# A nanobody against the plasmid stabilization system protein of Desulforamulus ruminis

Target sequence: MDENEKHYRVVISQHANGRMWKHFYFLARVSEKAAEQMLNTMLKDIRSLETLPMRNPFYESSYLPENKYRYLLSAQRYRIVYFIEKAESTVYVEDIEDCRQSY

Starting nanobody, numbered sequentially along the chain: DVQLVESGGGLVQPGGSLRLSCAASGDTKNIIGMGWYRQAPGKQRELVATIFGGGITFYADSVKGRFTISRDNAKNTVYLQMNSLRPEDTAVYYCNAKKITRDLEFEKYWGQGTLVTVSS

The two are predicted to dock like this:
């Protein structure tokens, strides 16, 4: 194990949580099994932000500050939008977008 | 662990109403959604309605406009108001809670079910 590996706490905001479940139930109308697999994949990807969360590109948006938010693609369809609060060793997941839909 | 107790099922005539309740107890911290599924004889369990943090709700198309889910946060209890009941709503109704642990693991909890029969 890398003795110097830093671990961040990962917090999912109320908004991102709601969006995650909206995506889940949208898919569950077709297949609950597929929705559960998507959720498990998404949670695994969110958990991966505990280490090296700066590895992912910056998220570009007309609504958010430059050079603050980053994103991670999950299940080849969703964008997990987050920022890093280094002083707290915490990653805040603020949104989960469906890349196949206009925002 | 989370324990879920349903109540409010019964026999009702078509067009009638029932109100189901589900009280959650135990380790209820980090519950992110609660809702109702139903299972008719010989069929798969299906989602009816769910409510999440922030008051976000989802309904199956078959119940939209007839059923309303709500939550009493002080009592950790969700309700399903069922109006304009039809014979096809006859099923065992299960309360469900969804939890994401501090280790970001997805967990589901189920109640034992309450029978709703809609019949003349």
């Amino acid at each position: 194990m890398d003795e110097n590996e830093k671990h961040y706490r990962v917090v999912i905001s109320q908004h991102a949580n709601g969006r995650m479940w909206k995506h889940f139930y949208f898919l569950a109308r077709v297949s609950e099994k597929a929705a559960e697999q998507m959720l498990n994949t998404m949670l695994k990807d969110i958990r991966s932000l505990e280490t090296l969360p700066m590895r992912n590109p910056f998220y570009e948006s007309s609504y958010l500050p430059e050079n603050k938010y980053r994103y991670l693609l999950s299940a080849q369809r969703y964008r997990i939008v987050y920022f890093i609060e280094k002083a707290e060793s915490t990653v805040y997941v603020e949104d989960i977008e469906d890349c196949r839909q206009s925002y | 662990d989370v324990q879920l107790v349903e109540s409010g099922g019964g026999l009702v005539q078509p067009g009638g109403s029932l109100r189901l309740s589900c009280a959650a107890s135990g380790d209820t911290k980090n519950i992110i959604g609660m809702g109702w599924y139903r299972q008719a004889p010989g069929k798969q369990r299906e989602l009816v309605a769910t409510i999440f943090g922030g008051g976000i709700t989802f309904y199956a198309d078959s119940v939209k406009g007839r059923f309303t889910i709500s939550r009493d946060n002080a009592k950790n209890t969700v309700y399903l108001q069922m109006n304009s009941l039809r014979p096809e709503d006859t099923a065992v109704y299960y309360c469900n809670a969804k939890k994401i642990t501090r280790d970001l693991e997805f967990e589901k909890y189920w109640g034992q079910g309450t029978l709703v029969t809609v019949s003349s």

All structures and effects on binding described here are computed predictions, not laboratory measurements.

## CDR contacts around the target's Trp21

The first candidate changes the nanobody's Ile100 to Pro, replacing a CDR3 side chain that rests against the target's Met20, Trp21 and Leu43. It is disfavored by the calculation and yields no reliable binding pose. Proline restricts the backbone and may distort the loop that presents this hydrophobic contact.

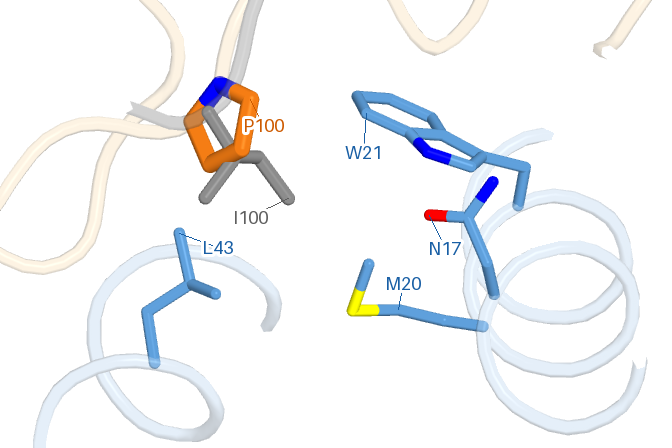
Ile100 to Pro, overlaid on the earlier pose, with the old side chain gray, the new one orange and the target's Met20, Trp21 and Leu43 blue. Each close-up shows one of several predicted models, with close polar atoms joined by dashes; the description keeps to bonds found in a majority of the models.

In CDR1, Ile32 lies against the target's Asn17 and Trp21, and the next candidate changes Ile32 to Glu. The calculation strongly favors it, and it becomes the working design. Glu32 still packs against Trp21 and now hydrogen-bonds to both residues, probably satisfying polar groups that isoleucine could only cover. In CDR2, Thr50 gains a hydrogen bond to the target's Tyr25, while Phe52 and Ile56 reach its Lys22.

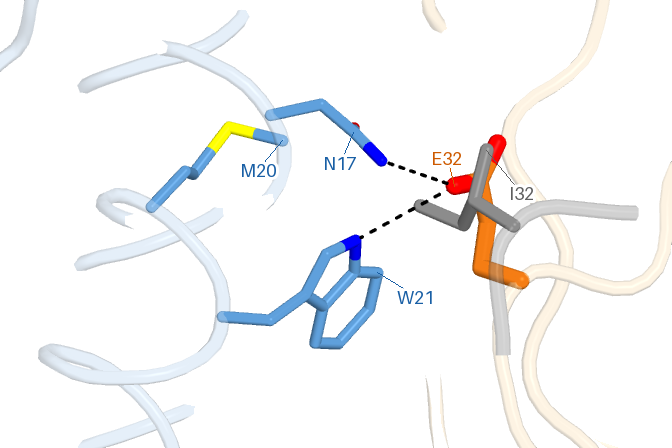
Ile32 to Glu, with the target's Asn17, Met20 and Trp21.

Phe106 to His alters a CDR3 ring that touches the target's Trp21, Glu36 and Leu39. This candidate is disfavored. Histidine keeps only Leu39, and the nanobody's Glu32 loses its bond to Trp21, suggesting that a smaller, more polar ring fills the site poorly.

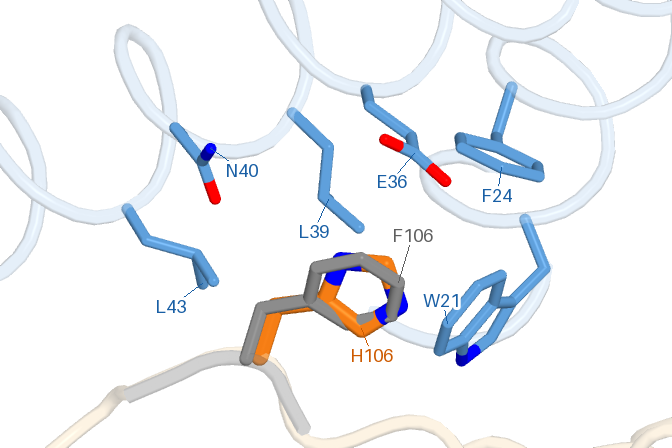
Phe106 to His, with the target's Trp21, Glu36 and Leu39.

Two CDR2 substitutions come together in Phe52 to Gly and Tyr59 to Phe. Phe52 covers the target's Trp21, Lys22 and Tyr25, whereas Tyr59 only grazes its Arg29. The calculation disfavors the pair. Gly52 just brushes Tyr25, Phe59 makes no lasting contact, and the hydrogen bonds from Glu32 to Trp21 and Thr50 to Tyr25 disappear. Losing the ring at 52 is the likelier cause, though neither substitution is tested alone.

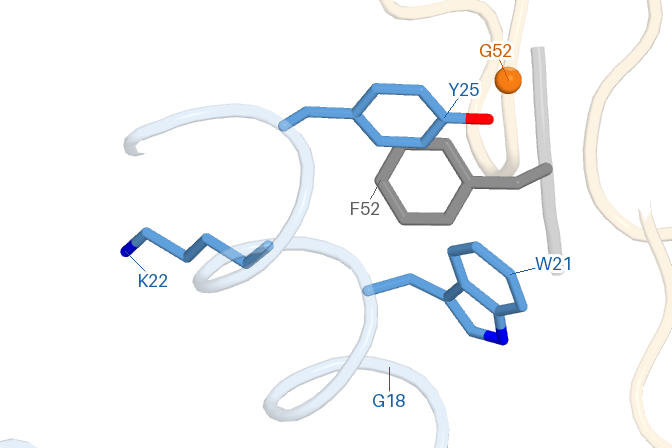
Phe52 to Gly, with the target's Trp21, Lys22 and Tyr25.

## CDR3 near the target's Arg47 and Glu36

The nanobody's Asp103 only skims the target's Arg47 in the working design. With Asp103 to Ser, the calculation shows no preference, so Asp103 stays. Serine makes equally little contact, suggesting that this side chain contributes little.

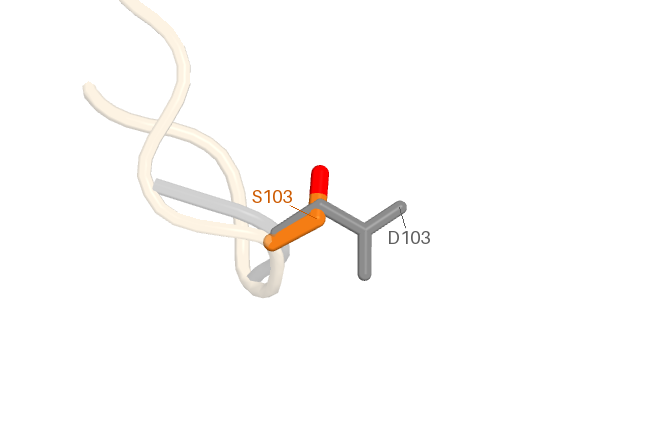
Asp103 to Ser, with no target residue near enough to draw.

Leu104 to Tyr replaces a residue that leans on the target's Arg47 and shares a backbone hydrogen bond with it. The result is essentially unchanged, and leucine is kept. Tyrosine still leans on Arg47 but bonds to the backbone of the target's Val10 instead, apparently an even trade.

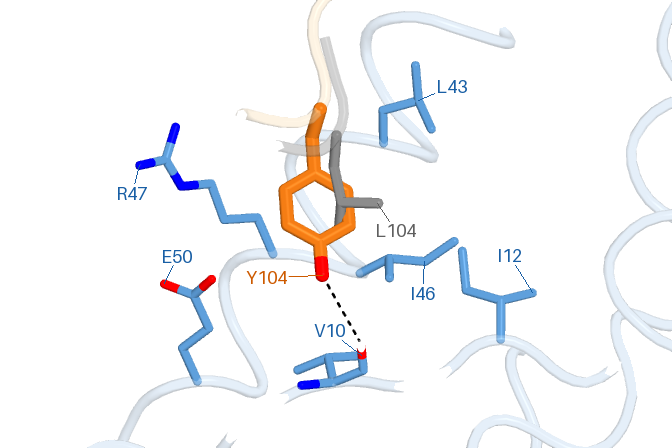
Leu104 to Tyr, with the target's Val10, Ile46 and Arg47.

Lys108 forms a salt bridge with the target's Glu36. Changing Lys108 to Tyr is strongly disfavored by the calculation. The ring touches Glu36 but cannot pair with its charge, and the salt bridge from the nanobody's Lys98 to the target's Glu32 also goes. This acidic patch seems to need positive partners.

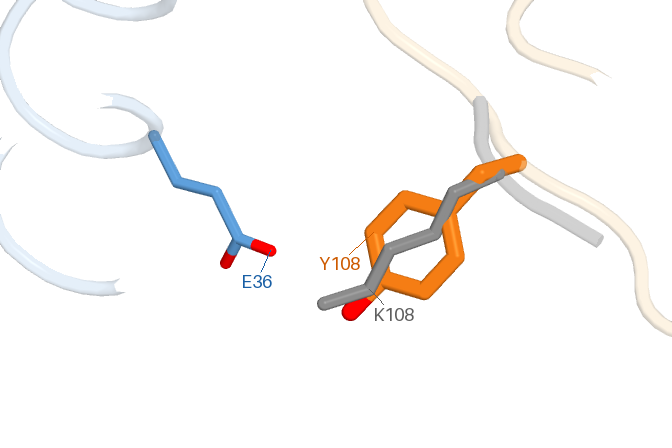
Lys108 to Tyr, with the target's Glu36.

## CDR1, CDR2 and the base of CDR3

The next candidate combines Ile56 to Asp with Lys98 to Ile. Ile56 touches the target's Lys22, while Lys98 lies along the target's Trp21 and Phe24 and pairs with the target's Glu32. The combination is heavily disfavored. Asp56 finds no steady partner, and Ile98 retains only Trp21. Although Lys108 picks up the target's Glu32, that may not make up for the missing lysine, and the two substitutions cannot be separated.

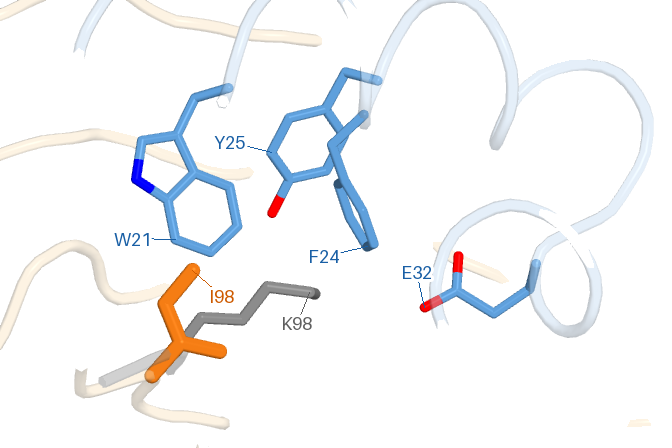
Lys98 to Ile, with the target's Trp21, Phe24 and Glu32.

The nanobody's Glu32 to Gln is paired with Phe58 to Asp. The glutamate hydrogen-bonds to the target's Asn17 and Trp21, and the CDR2 phenylalanine contacts the target's Tyr25, Phe26 and Arg29. The calculation is indifferent, and the working design stands. Glutamine keeps both bonds, suggesting that hydrogen bonding matters more here than charge. Asp58 gives up the packing for a salt bridge with Arg29, which may compensate.

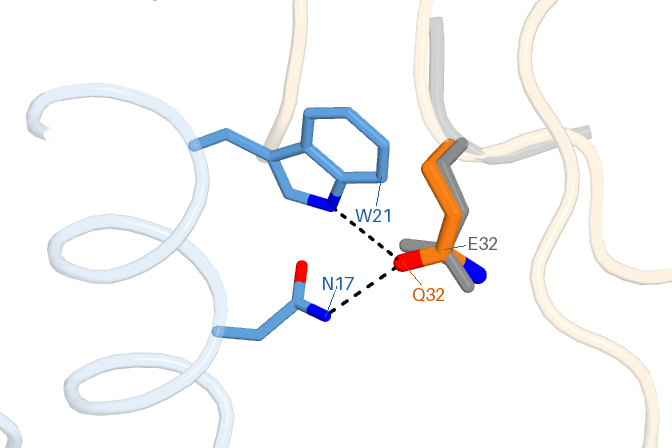
The nanobody's Glu32 to Gln, with the target's Asn17 and Trp21.

Phe58 to Asp returns alongside Lys98 to Phe, removing both the ring beside the target's Tyr25 and the lysine paired with the target's Glu32. This time the calculation strongly disfavors the candidate. Asp58 again pairs with Arg29, and Phe98 packs against the target's Trp21, Phe24 and Tyr25 but forms no salt bridge. Since Asp58 is tolerated in the previous pairing, the lost lysine is the more probable cause.

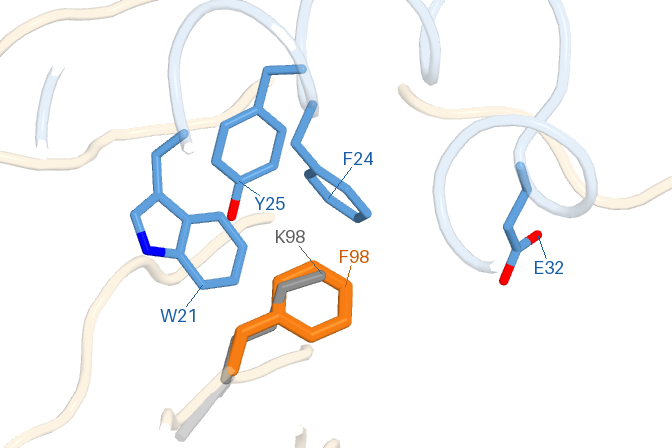
Lys98 to Phe, with the target's Trp21, Phe24, Tyr25 and Glu32.

Phe52 to Trp enlarges the ring lying over the target's Trp21, Lys22 and Tyr25. It is disfavored by a wide margin. Tryptophan touches the same residues, but the nanobody's Glu32 loses its bond to Trp21, Thr50 its bond to Tyr25, and Ile56 its contact with Lys22. The extra bulk probably displaces these neighbors.

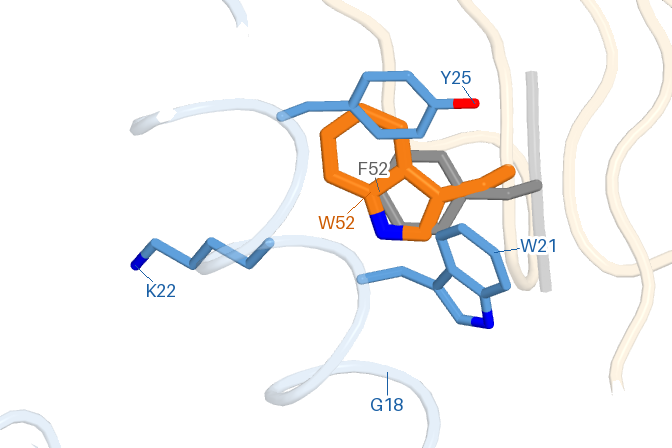
Phe52 to Trp, with the target's Trp21, Lys22 and Tyr25.

## Both flanks of the target's Trp21 and Tyr25

Thr50 to Leu comes with Phe106 to Tyr. Thr50 packs against and hydrogen-bonds to the target's Tyr25, and Phe106 touches the target's Trp21, Glu36 and Leu39. Favored by the calculation, this candidate becomes the working design with both substitutions. Tyr106 keeps the same partners, while Leu50 has no stable contact. CDR2 settles differently: Phe58 reaches Trp21 and Tyr59 gains a backbone hydrogen bond with Tyr25, as Phe52 leaves Lys22 and Tyr25 and Ile56 leaves Lys22. That rearrangement may explain the gain, but neither substitution can be credited alone.

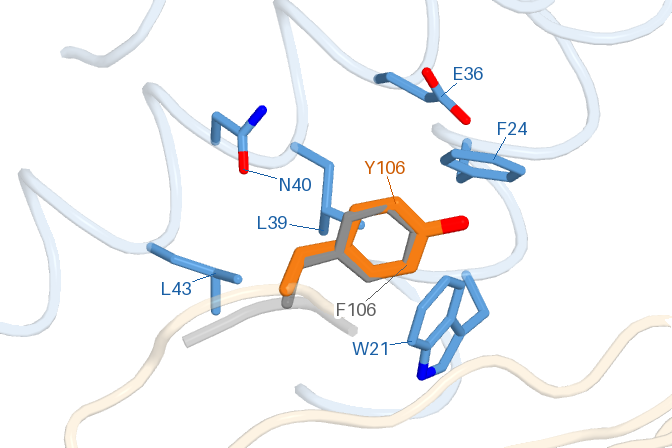
Phe106 to Tyr, with the target's Trp21, Glu36 and Leu39.

Lys98 to Asn, made alone, replaces the residue spanning the target's Trp21, Phe24 and Glu32. The calculation strongly disfavors it. Asparagine touches Trp21 and hydrogen-bonds to the target's Tyr25, but the lysine's salt bridge is gone, as is the bond from framework Tyr37 to the target's Glu32. Framework Arg45 pairs with that glutamate instead, seemingly to little avail. Lysine probably suits this site by offering both a long aliphatic stem and a positive tip.

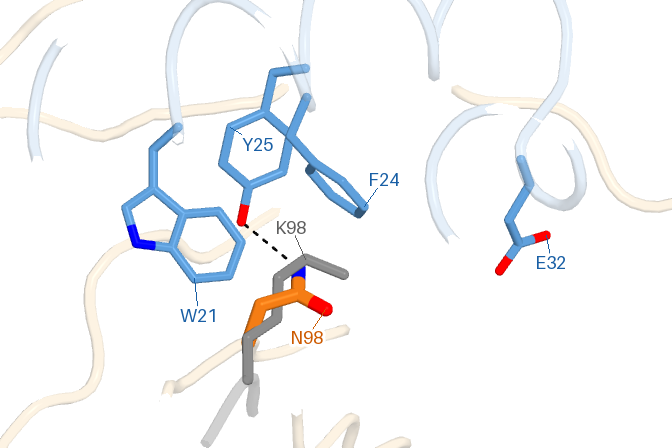
Lys98 to Asn, with the target's Trp21, Phe24, Tyr25 and Glu32.

Tyr106 to Asn removes the ring beside the target's Trp21, Glu36 and Leu39, and is sharply disfavored. Asparagine keeps Leu39 and hydrogen-bonds to the target's Glu36 and Asn40, yet leaves Trp21. The nanobody's Glu32 loses its bond to Trp21, and Lys98 its salt bridge. As with histidine, polar character appears a poor replacement for a six-membered ring.

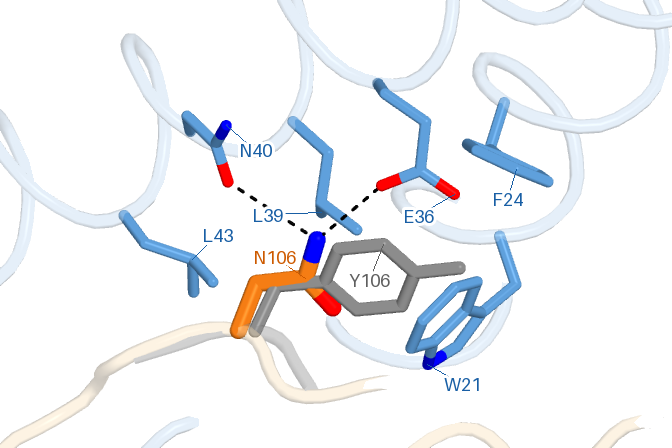
Tyr106 to Asn, with the target's Trp21, Glu36, Leu39 and Asn40.

Phe52 to Trp is next joined by Phe58 to Ile. Both original rings touch the target's Trp21, and Phe58 also covers its Lys22 and Tyr25. The calculation disfavors this candidate. The pose shifts, with Trp52 on Trp21 and Tyr25, and Ile58 on Tyr25 and Arg29. The nanobody's Glu32 again loses its bond to Trp21, consistent with crowding by tryptophan, though Ile58 may contribute.

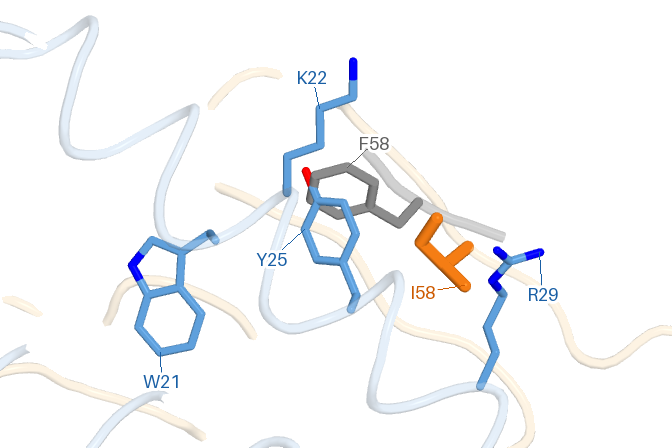
Phe58 to Ile, with the target's Trp21, Lys22, Tyr25 and Arg29.

Another candidate changes the nanobody's Glu32 to Val and Phe58 to Met, replacing the hydrogen-bond partner of the target's Asn17 and Trp21 and the ring over its Trp21, Lys22 and Tyr25. It is disfavored. Methionine preserves all the ring's contacts, whereas valine only packs against Trp21, so the missing hydrogen bonds are the likelier explanation.

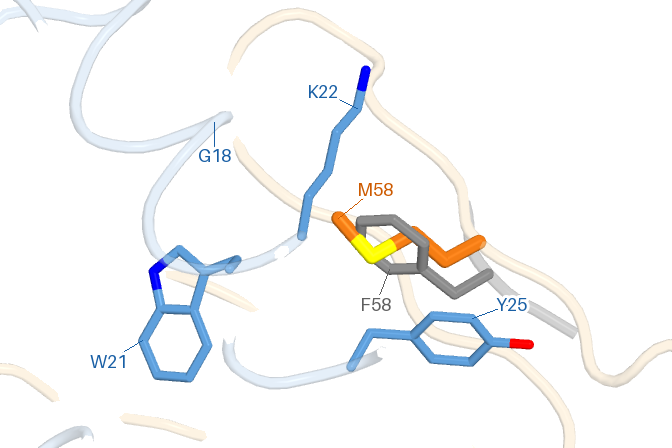
Phe58 to Met, with the target's Trp21, Lys22 and Tyr25.

Phe52 to Leu and Tyr106 to Phe alter two residues touching the target's Trp21, the second also meeting its Glu36 and Leu39. The pair is disfavored by the calculation. Both replacements keep those contacts, but Phe58 loses the target's Trp21 and Lys22. The contacts do not reveal which substitution is responsible.

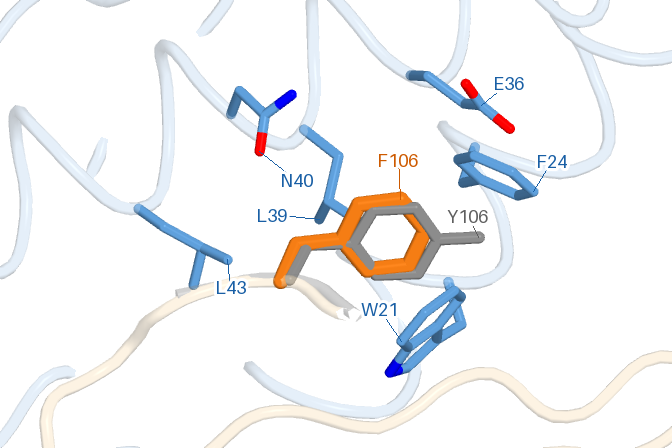
Tyr106 to Phe, with the target's Trp21, Glu36 and Leu39.

Ile100 to Phe and Lys108 to Asp replace the side chain packed against the target's Trp21 and Leu43 and the lysine paired with its Glu36. The calculation strongly disfavors them and finds no dependable pose. Aspartate would be expected to repel Glu36, and phenylalanine may be too bulky, but their effects are not separated.

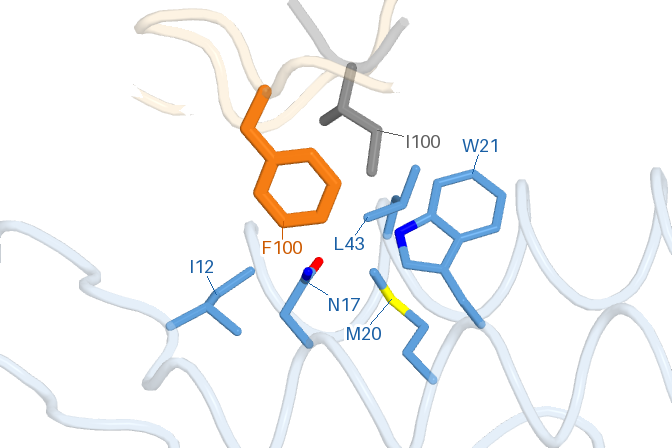
Ile100 to Phe, with the target's Met20, Trp21 and Leu43.

## The whole interface

The best design overall carries Ile32 to Glu, Thr50 to Leu and Phe106 to Tyr. It is strongly favored over the starting nanobody, and its interface is predicted with confidence.

Final sequence: DVQLVESGGGLVQPGGSLRLSCAASGDTKNIEGMGWYRQAPGKQRELVALIFGGGITFYADSVKGRFTISRDNAKNTVYLQMNSLRPEDTAVYYCNAKKITRDLEYEKYWGQGTLVTVSS

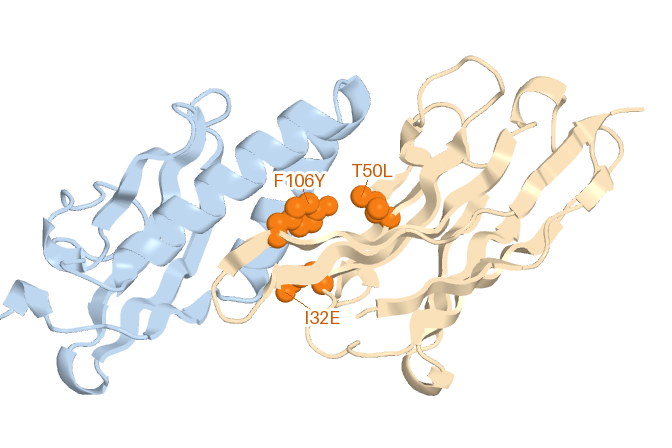
The final complex, with the target pale blue, the nanobody pale orange and the side chains that differ from the start as orange spheres.

The predictions favor a binder that surrounds the target's Trp21. Nanobody position 32 needs a hydrogen-bonding side chain, Glu or apparently Gln, that also reaches the target's Asn17. Phe52, Ile100 and a six-membered ring at 106 supply the packing, with Tyr106 favored in combination with Leu50. Lys98 and Lys108 provide positive partners for the target's Glu32 and Glu36. Phe58 covers the target's Tyr25, though Asp is tolerated there in one pairing, and positions 103 and 104 allow some variation.

The calculations argue against replacing either lysine, putting a hydrophobic residue at 32, proline at 100, or a small polar residue at 106. Position 52 appears sensitive to size in both directions. New local contacts do not seem worth having when they cost the hydrogen bond to the target's Trp21 or the salt bridges to its glutamates.